# Mutants of an antibody Fv against a DUF2795 domain-containing protein

Target, a DUF2795 domain-containing protein from Streptosporangiales: MVVTRREIAEHLEGAFGSGPLKRGQVISAAESQGARSDVLSVLGRLPDGFYPHLRSLWDHLPEVPRDAQPHVRRDS

Starting Fv, numbered sequentially along its heavy (H:) and light (L:) chains: VH: QVQLVQSGAEVKKPGASVKVSCKAFGYTFTDYYMHWVRQAPGQGLEWVGWISAKSGKTNYAQKFQGRVTMTRDTSISTAYMELSRLRSDDTAVYYCARGPLDGLAFDIWGQGTMVTVSS VL: DIQMTQSPSSVSASVGDRVTIACRASESVYNFLNWYQQRPGKAPQLLIYAASKLHSGVPSRFSGSGSGTDFTLTINSLQPEDFATYYCQQMLNVPFTFGGGTKLEIK

Co-folded model of the target and the binder:
């Protein structure tokens, strides 16, 4: 099953509310929220650095699709 | 325009509870965390906690743990903070504040709600 | 908890002056440091985020510098509307703590 941005977001809900996360903390947060090994492998592609918000991941994961339903509007 | 509008001033006795509302306008409510910050008269700013508008997940500052409850109603884009077992040193202006998507800061603030606790 | 210490607690200056306000964190907060302005009777307003980035609509006379533990807010050519209290805030870790504030009074 293809890893999507929706699936990643589900396993990282609330993870960024308490400050920026380093790469290892992003992976650990997803793992602690039950992310499957394919999700953790995708997150492993993130370069080292601080990630202040969930959307900050996407510039580093351009190959990861949003989900099965297209989203044509920009939200805030 | 992006705006946060809070409920009106409250006067409470020690031991009571207060619930402050914060209604969001002009942005997608469920895409942000809502933070609560208080300011005692003549004093500085103190972070109380956050709630995820999307999931309702919360994180409270330890000193408020057990006395504060944050909730939201996504159908009316409104966040709430309830503080129980009030005491006189809870007298403060309570603000809601939004964080921007591209940074860690509070970029939009409500006008504040004065809560006065007196016997 | 990360303590944020501001100095001075108050400063008196004239229109046109250059004013600097210092903020020190008890441990490194990297660049996760914000500055807010609070005018009397109003909610705080964001001035600077990520230590040095101006929030949209903030006049260029405001600037922020520093990283790690030592940070500075600078107001060049002070204006009458800058009469306010200024707060720094770290957002590295909860609880997100603020400095004690610096009240700027215009002579």
């Amino acid at each position: 099953m293809v890893v999507t941005r929706r699936e990643i977001a589900e396993h990282l809900e609330g993870a960024f509310g308490s400050g920026p996360l380093k790469r290892g903390q992003v992976i650990s947060a997803a793992e602690s929220q039950g992310a499957r090994s394919d999700v953790l492998s995708v997150l492993g592609r993130l370069p080292d650095g601080f990630y202040p918000h969930l959307r900050s991941l996407w510039d580093h994961l351009p190959e990861v699709p949003r989900d099965a339903q297209p989203h044509v509007r920009r939200d805030s | 325009q992006v705006q946060l509008v809070q409920s009106g001033a409250e006067v409470k006795k020690p031991g009571a509870s207060v619930k402050v509302s914060c209604k969001a306008f002009g942005y997608t409510f469920t895409d942000y965390y809502m933070h609560w910050v208080r300011q005692a008269p003549g004093q500085g700013l103190e972070w109380v906690g956050w709630i995820s508008a999307k999931s309702g997940k919360t994180n409270y500052a330890q000193k408020f743990q057990g006395r504060v409850t944050m909730t939201r109603d996504t159908s009316i884009s409104t966040a709430y903070m309830e503080l129980s077992r009030l005491r006189s040193d809870d007298t403060a202006v309570y603000y809601c504040a939004r964080g921007p998507l591209d940074g860690l800061a509070f970029d939009i603030w409500g006008q504040g709600t004065m809560v006065t606790v007196s016997s | 908890d990360i303590q944020m210490t501001q100095s001075p607690s108050s400063v008196s200056a004239s229109v046109g002056d250059r004013v600097t306000i210092a903020c020190r964190a008890s441990e490194s907060v990297y660049n996760f440091l914000n500055w807010y302005q609070q005018r009397p009777g109003k909610a705080p307003q964001l001035l600077i985020y990520a230590a040095s980035k101006l929030h949209s609509g903030v006049p260029s006379r405001f600037s922020g510098s520093g990283s790690g533990t030592d940070f500075t807010l600078t107001i060049n050519s002070l204006q009458p509307e800058d009469f306010a209290t200024y707060y720094c805030q770290q957002m590295l870790n909860v609880p997100f703590t603020f400095g004690g504030g610096t009240k700027l009074e215009i002579k």

Every structure and outcome here was predicted by computation, and nothing was measured.

## H:K54Y and L:V94Y

The mutant combining H:K54Y and L:V94Y was strongly disfavored by the calculation relative to its parent, the starting Fv. H:Lys54 in CDR-H2 had only grazed target Glu13, while L:Val94 in CDR-L3 had rested against target Ser18. With both tyrosines present, no reliable complex was predicted. A large ring at L:94 may have crowded the target loop, but neither change was tested alone.

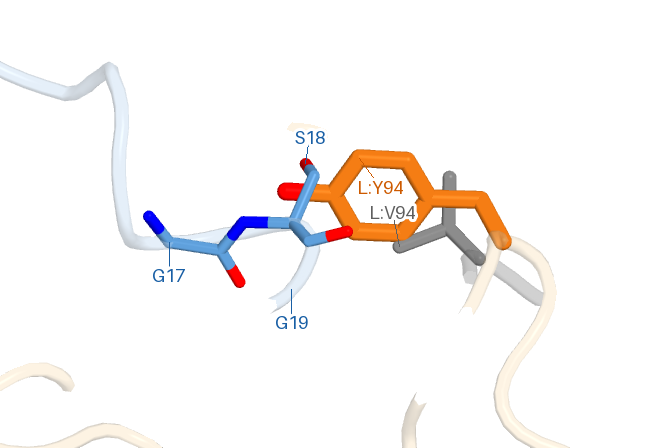
L:V94Y overlaid on the parent's pose, with the old side chain gray, the new one orange, and target Gly17, Ser18 and Gly19 blue. These views use one predicted model apiece and draw its polar contacts as dashes; the description keeps to bonds found in a majority of the models.

## L:F32V and L:V94N

Together, L:F32V and L:V94N were heavily disfavored. L:Phe32 in CDR-L1 had lain against target Pro20 and Phe50, rings that suit an aromatic partner, and L:Val94 against target Ser18. The mutant could not be placed with confidence. Shrinking one side chain and making the other polar plausibly removed too much nonpolar surface.

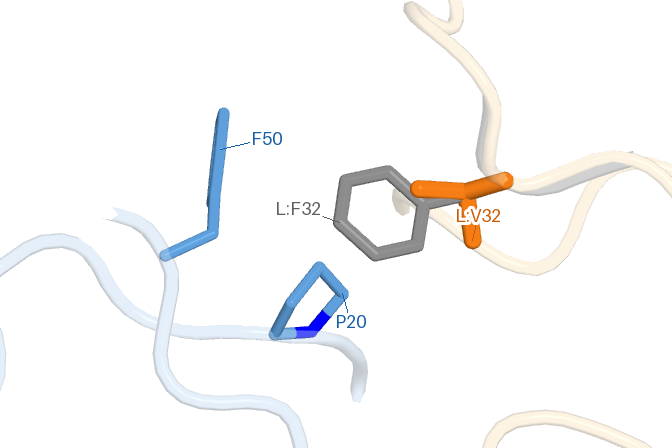
L:F32V overlaid on the parent's pose, beside target Pro20 and Phe50.

## H:N59T

The single change H:N59T was disfavored by a wide margin. H:Asn59 in CDR-H2 had formed a hydrogen bond with target Ser18, and the mutant gave no dependable pose. Threonine is also polar, but it is shorter and branches near the backbone, so it may have been unable to reach the serine.

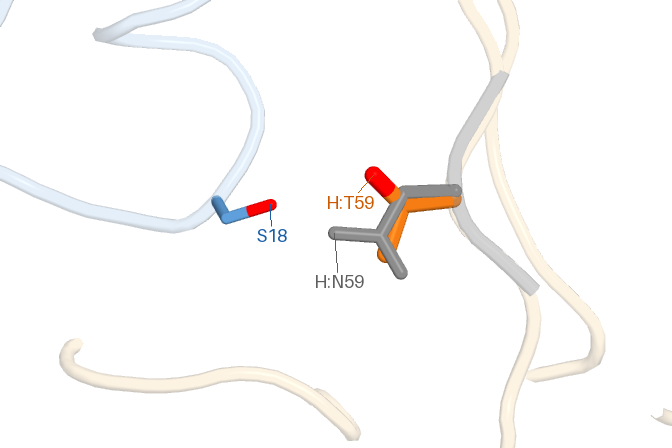
H:N59T superimposed on the parent's pose, near target Ser18.

## H:K57Y and L:M91F

Pairing H:K57Y with L:M91F gave a strongly disfavored mutant. H:Lys57 in CDR-H2 had brushed target Glu13, Gly14 and Gln33, and L:Met91 in CDR-L3 had just reached target Gly19 and Pro20. Such light contacts did not explain why the pose became uncertain, though rigid rings may have fitted poorly where flexible chains had been.

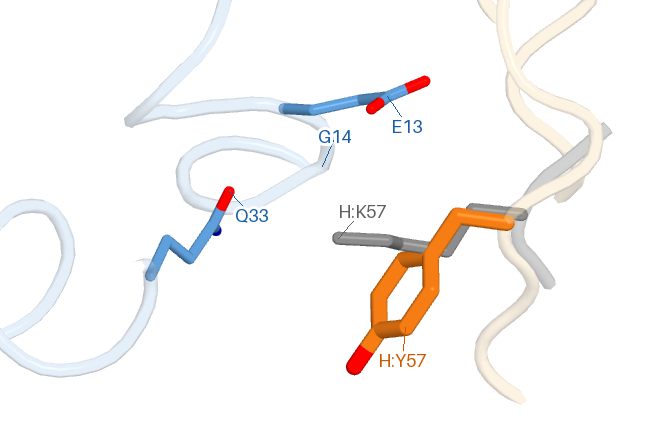
H:K57Y with target Glu13, Gly14 and Gln33.

## H:W50Y

On its own, H:W50Y was sharply disfavored by the calculation. H:Trp50 in CDR-H2 had covered target Gly14 and Gly17 while hydrogen bonding to target Ser18 and the Gly17 backbone. No trustworthy pose emerged with tyrosine. Glycines leave the backbone exposed to a flat ring, and tyrosine probably could not reproduce both the breadth and the bonding geometry of the indole.

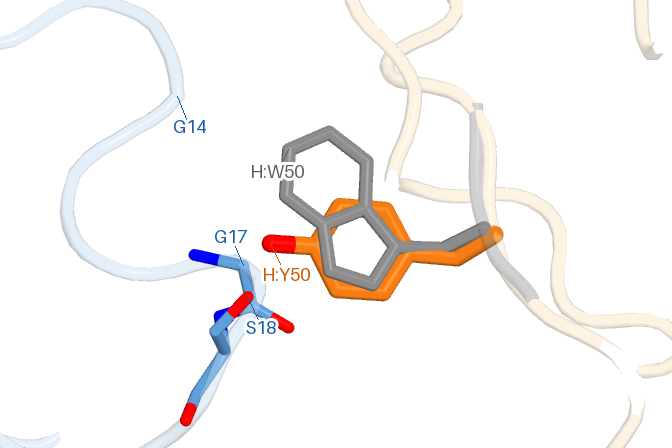
H:W50Y laid onto the parent's pose, with target Gly14, Gly17 and Ser18.

## H:L104G and L:M91E

The H:L104G and L:M91E mutant was greatly disfavored. H:Leu104 in CDR-H3 had sat against target Pro20 and Pro52, with L:Met91 at the edge of target Gly19 and Pro20. The model found no convincing arrangement. Deleting a hydrophobic side chain could have been costly, as could placing a charge beside this nonpolar patch.

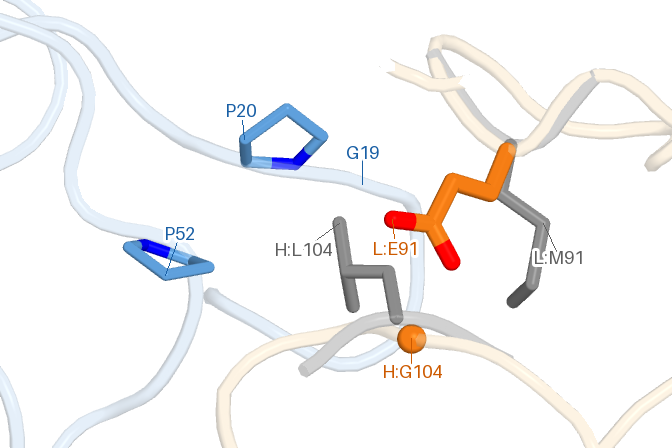
H:L104G and L:M91E overlaid on the parent's pose, near target Gly19, Pro20 and Pro52.

## H:K57E and H:L104G

With H:K57E as its partner, H:L104G was again strongly disfavored. The changes reversed a charge near target Glu13 and removed the leucine that had met target Pro20 and Pro52, leaving no reliable pose. Suspicion fell on the glycine shared with the previous mutant, although repulsion between the glutamates could also have contributed.

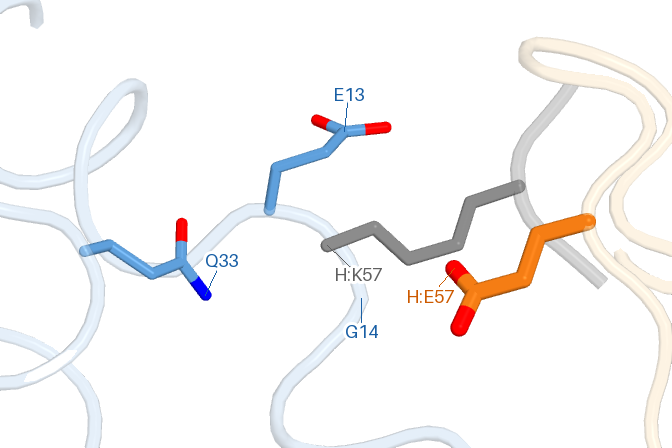
H:K57E beside target Glu13, Gly14 and Gln33.

## L:F32I and L:N93H

Introducing L:F32I with L:N93H was heavily disfavored, and the starting Fv remained the parent. L:Asn93 in CDR-L3 had only skimmed target Ser18, whereas L:Phe32 had engaged target Pro20 and Phe50. The mutant's placement was uncertain. As with valine, a branched aliphatic side chain seemed a poor substitute for the ring, though both mutants carried a second change.

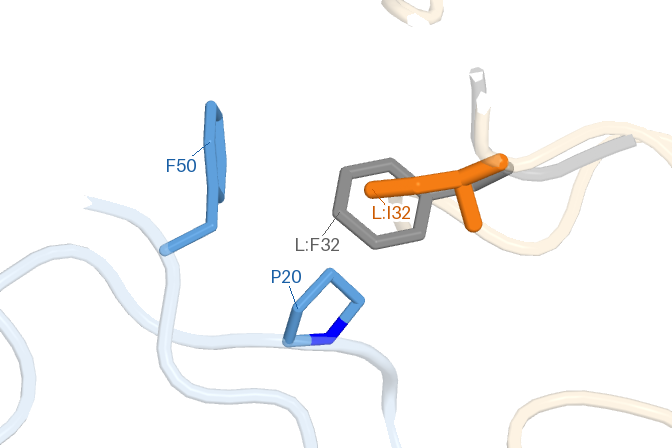
L:F32I next to target Pro20 and Phe50.

## H:Y32D and H:L101V

The combination of H:Y32D and H:L101V was favored by the calculation and became the parent. Neither tyrosine nor aspartate at H:32 in CDR-H1 made a lasting target contact. In CDR-H3, H:Leu101 had leaned on target Arg55, while the smaller valine only grazed target His53. Nearby, H:Tyr33 gained a hydrogen bond to the backbone of target Gly17. The benefit may therefore have come indirectly, from how the loops settled, and could not be assigned to either change.

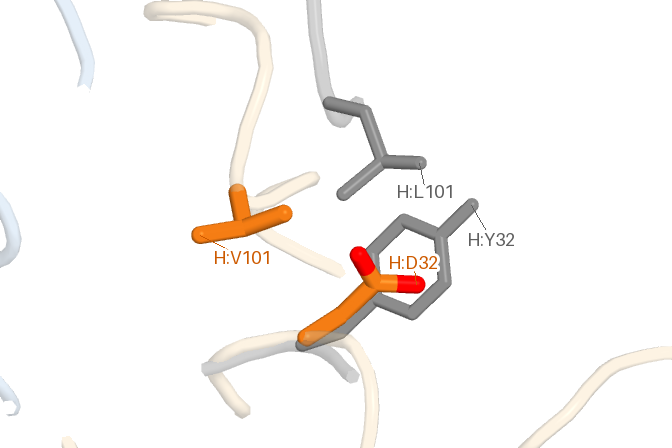
H:L101V and H:Y32D, with the earlier binder laid onto the new pose and no target residue close enough to draw.

## H:G103H and L:L92W

Against the new parent, H:G103H with L:L92W was disfavored. Histidine at H:103 in CDR-H3 touched target His53 as lightly as glycine had, and tryptophan at L:92 in CDR-L3 met target Pro20 and Phe50 as leucine had. L:Phe32 gained contact with target Pro52, while H:Leu104 lost contact with target Gly19. The added bulk appeared to redistribute the packing without improving it.

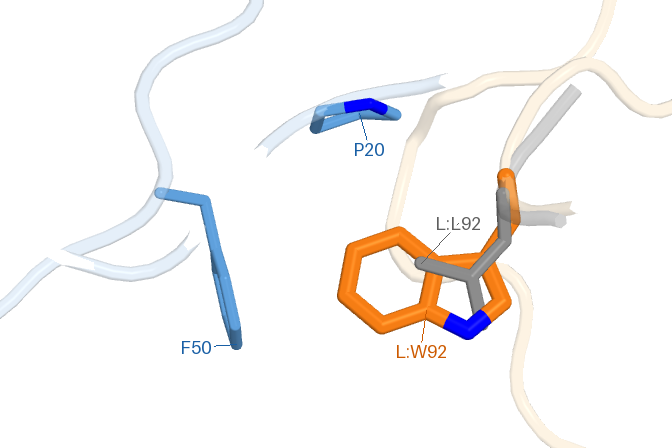
L:L92W with target Pro20 and Phe50.

## H:W50S

The H:W50S mutant was disfavored by a large margin. Serine scarcely reached target Gly17, and the tryptophan's packing and its hydrogen bonds to target Gly17 and Ser18 were gone. H:Tyr33 also came away from target Gly14 and Phe16, and H:Lys57 lost a hydrogen bond to the target Glu13 backbone. A new backbone hydrogen bond between L:Val94 and target Ser18 did not compensate. Alongside H:W50Y, this suggested that the indole both held the target loop and positioned it for neighboring residues.

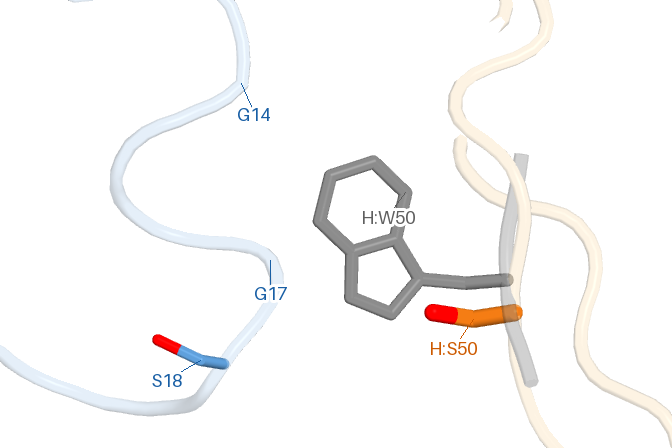
H:W50S beside target Gly14, Gly17 and Ser18.

## H:G99R

Made alone, H:G99R was favored and was carried forward into the parent. H:Gly99 in CDR-H3 had made no persistent target contact, whereas arginine hydrogen bonded to the backbones of target Phe16, Gly17 and Pro52. H:Trp50 exchanged packing against target Gly14 for Ser18, and H:Leu104 lost contact with target Gly19. Arginine's long reach and multiple donors suit exposed carbonyls, and the gain probably came from bridging two target loops.

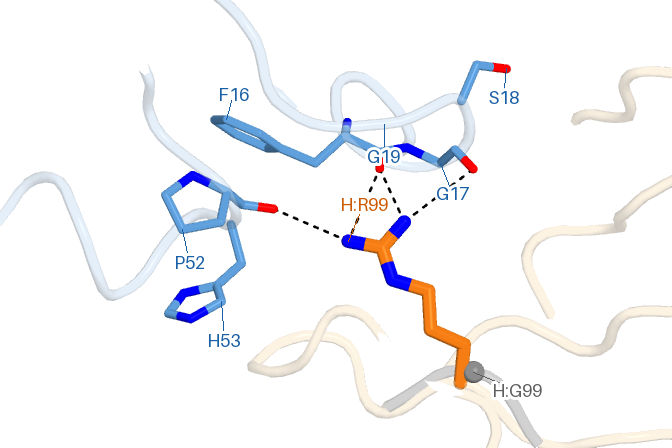
H:G99R among target Phe16, Gly17, Ser18, Gly19, Pro52 and His53.

## H:S52K and H:V101T

Adding H:S52K and H:V101T to that parent was disfavored. In CDR-H2, lysine replaced the serine's hydrogen bond to target Glu13 with packing and a salt bridge. H:Val101 had brushed target His53 and Leu54, and threonine brushed only His53. Meanwhile, H:Lys54 stopped packing against target Glu13, H:Trp50 stopped packing against target Ser18, and H:Arg99 lost its bond to target Pro52. These losses apparently outweighed the new salt bridge.

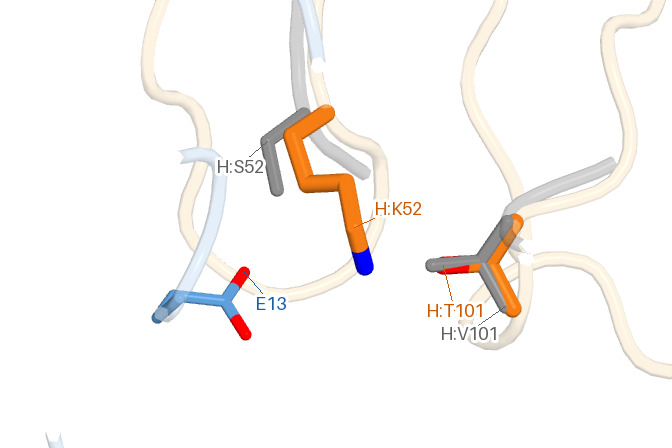
H:S52K and H:V101T, shown with target Glu13.

## H:K54Q and H:D102N

The mutant carrying H:K54Q and H:D102N was strongly disfavored by the calculation. H:Lys54 had lain against target Glu13. H:Asp102 in CDR-H3 had packed and formed a salt bridge with target Arg55, and its backbone had bonded to target His53. The mutant adopted a different pose, with H:Gln54 grazing target Arg45 and Glu63 and H:Asn102 bonding backbone to backbone with target Asp48. One or both of the lost charges may have helped orient the Fv.

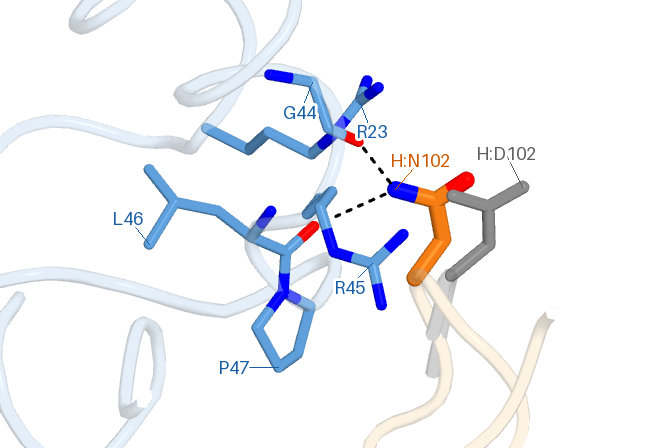
H:D102N with the earlier binder laid onto the new pose, near target Arg23, Gly44, Arg45, Leu46 and Pro47.

## H:Y33S and L:N93Q

In combination, H:Y33S and L:N93Q were disfavored. H:Tyr33 in CDR-H1 had covered target Gly14 and Gly17 and bonded to the Gly17 backbone, but serine kept no stable contact. H:Arg99 also lost its bond to target Gly17, and H:Trp50 its packing against target Ser18. Glutamine at L:93 skimmed target Ser18 just as asparagine had, making the missing ring the likelier cause.

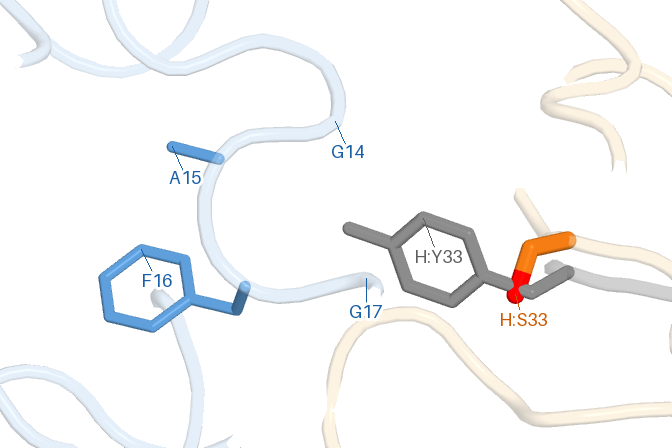
H:Y33S alongside target Gly14, Ala15, Phe16 and Gly17.

## H:Y33A and L:Y30R

H:Y33A together with L:Y30R was greatly disfavored. Like serine, alanine gave up the contacts of H:Tyr33, with the same accompanying losses at H:Trp50 and H:Arg99. Arginine at L:30 in CDR-L1 still lay against target Phe50, as tyrosine had. The contacts did not explain the larger penalty, although losing an aromatic pairing might have added to it.

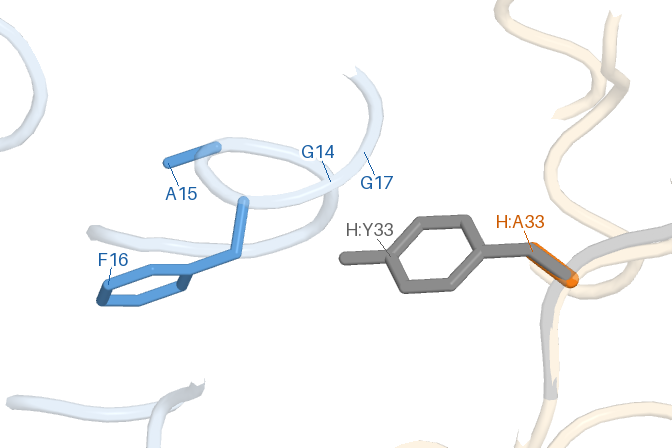
H:Y33A with target Gly14, Ala15, Phe16 and Gly17.

## The Fv with H:Y32D, H:G99R and H:L101V

The best design carried H:Y32D, H:G99R and H:L101V with an unchanged light chain. The calculation favored it strongly over the starting Fv, and its interface was predicted with moderate confidence.

Final sequences: VH: QVQLVQSGAEVKKPGASVKVSCKAFGYTFTDDYMHWVRQAPGQGLEWVGWISAKSGKTNYAQKFQGRVTMTRDTSISTAYMELSRLRSDDTAVYYCARRPVDGLAFDIWGQGTMVTVSS VL: DIQMTQSPSSVSASVGDRVTIACRASESVYNFLNWYQQRPGKAPQLLIYAASKLHSGVPSRFSGSGSGTDFTLTINSLQPEDFATYYCQQMLNVPFTFGGGTKLEIK

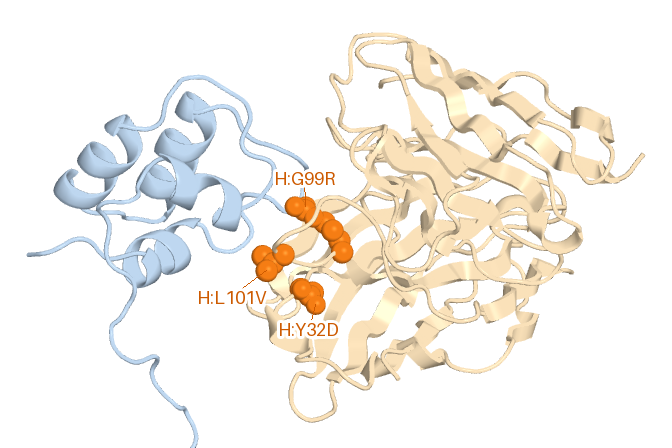
The whole final complex, with the target pale blue, the binder pale orange and side chains differing from the start as orange spheres.

The predictions favored a binder that held the target's Gly14 to Ser18 loop with flat rings and hydrogen bonds. Single changes supported tryptophan at H:50, asparagine at H:59 and a backbone-binding arginine at H:99.

Paired changes pointed less directly to tyrosine at H:33 and to nonpolar cover for target Pro20 and Phe50, supplied by H:Leu104, L:Tyr30, L:Phe32 and L:Leu92. They also suggested keeping the small, polar H:Ser52 and the positive H:Lys54 by target Glu13, the acidic H:Asp102 opposite target Arg55, and the compact L:Val94 by target Ser18. Mutants that shrank the contacting aromatics, removed the H:Leu104 side chain, neutralized both complementary charges or added bulk at lightly touching positions were disfavored.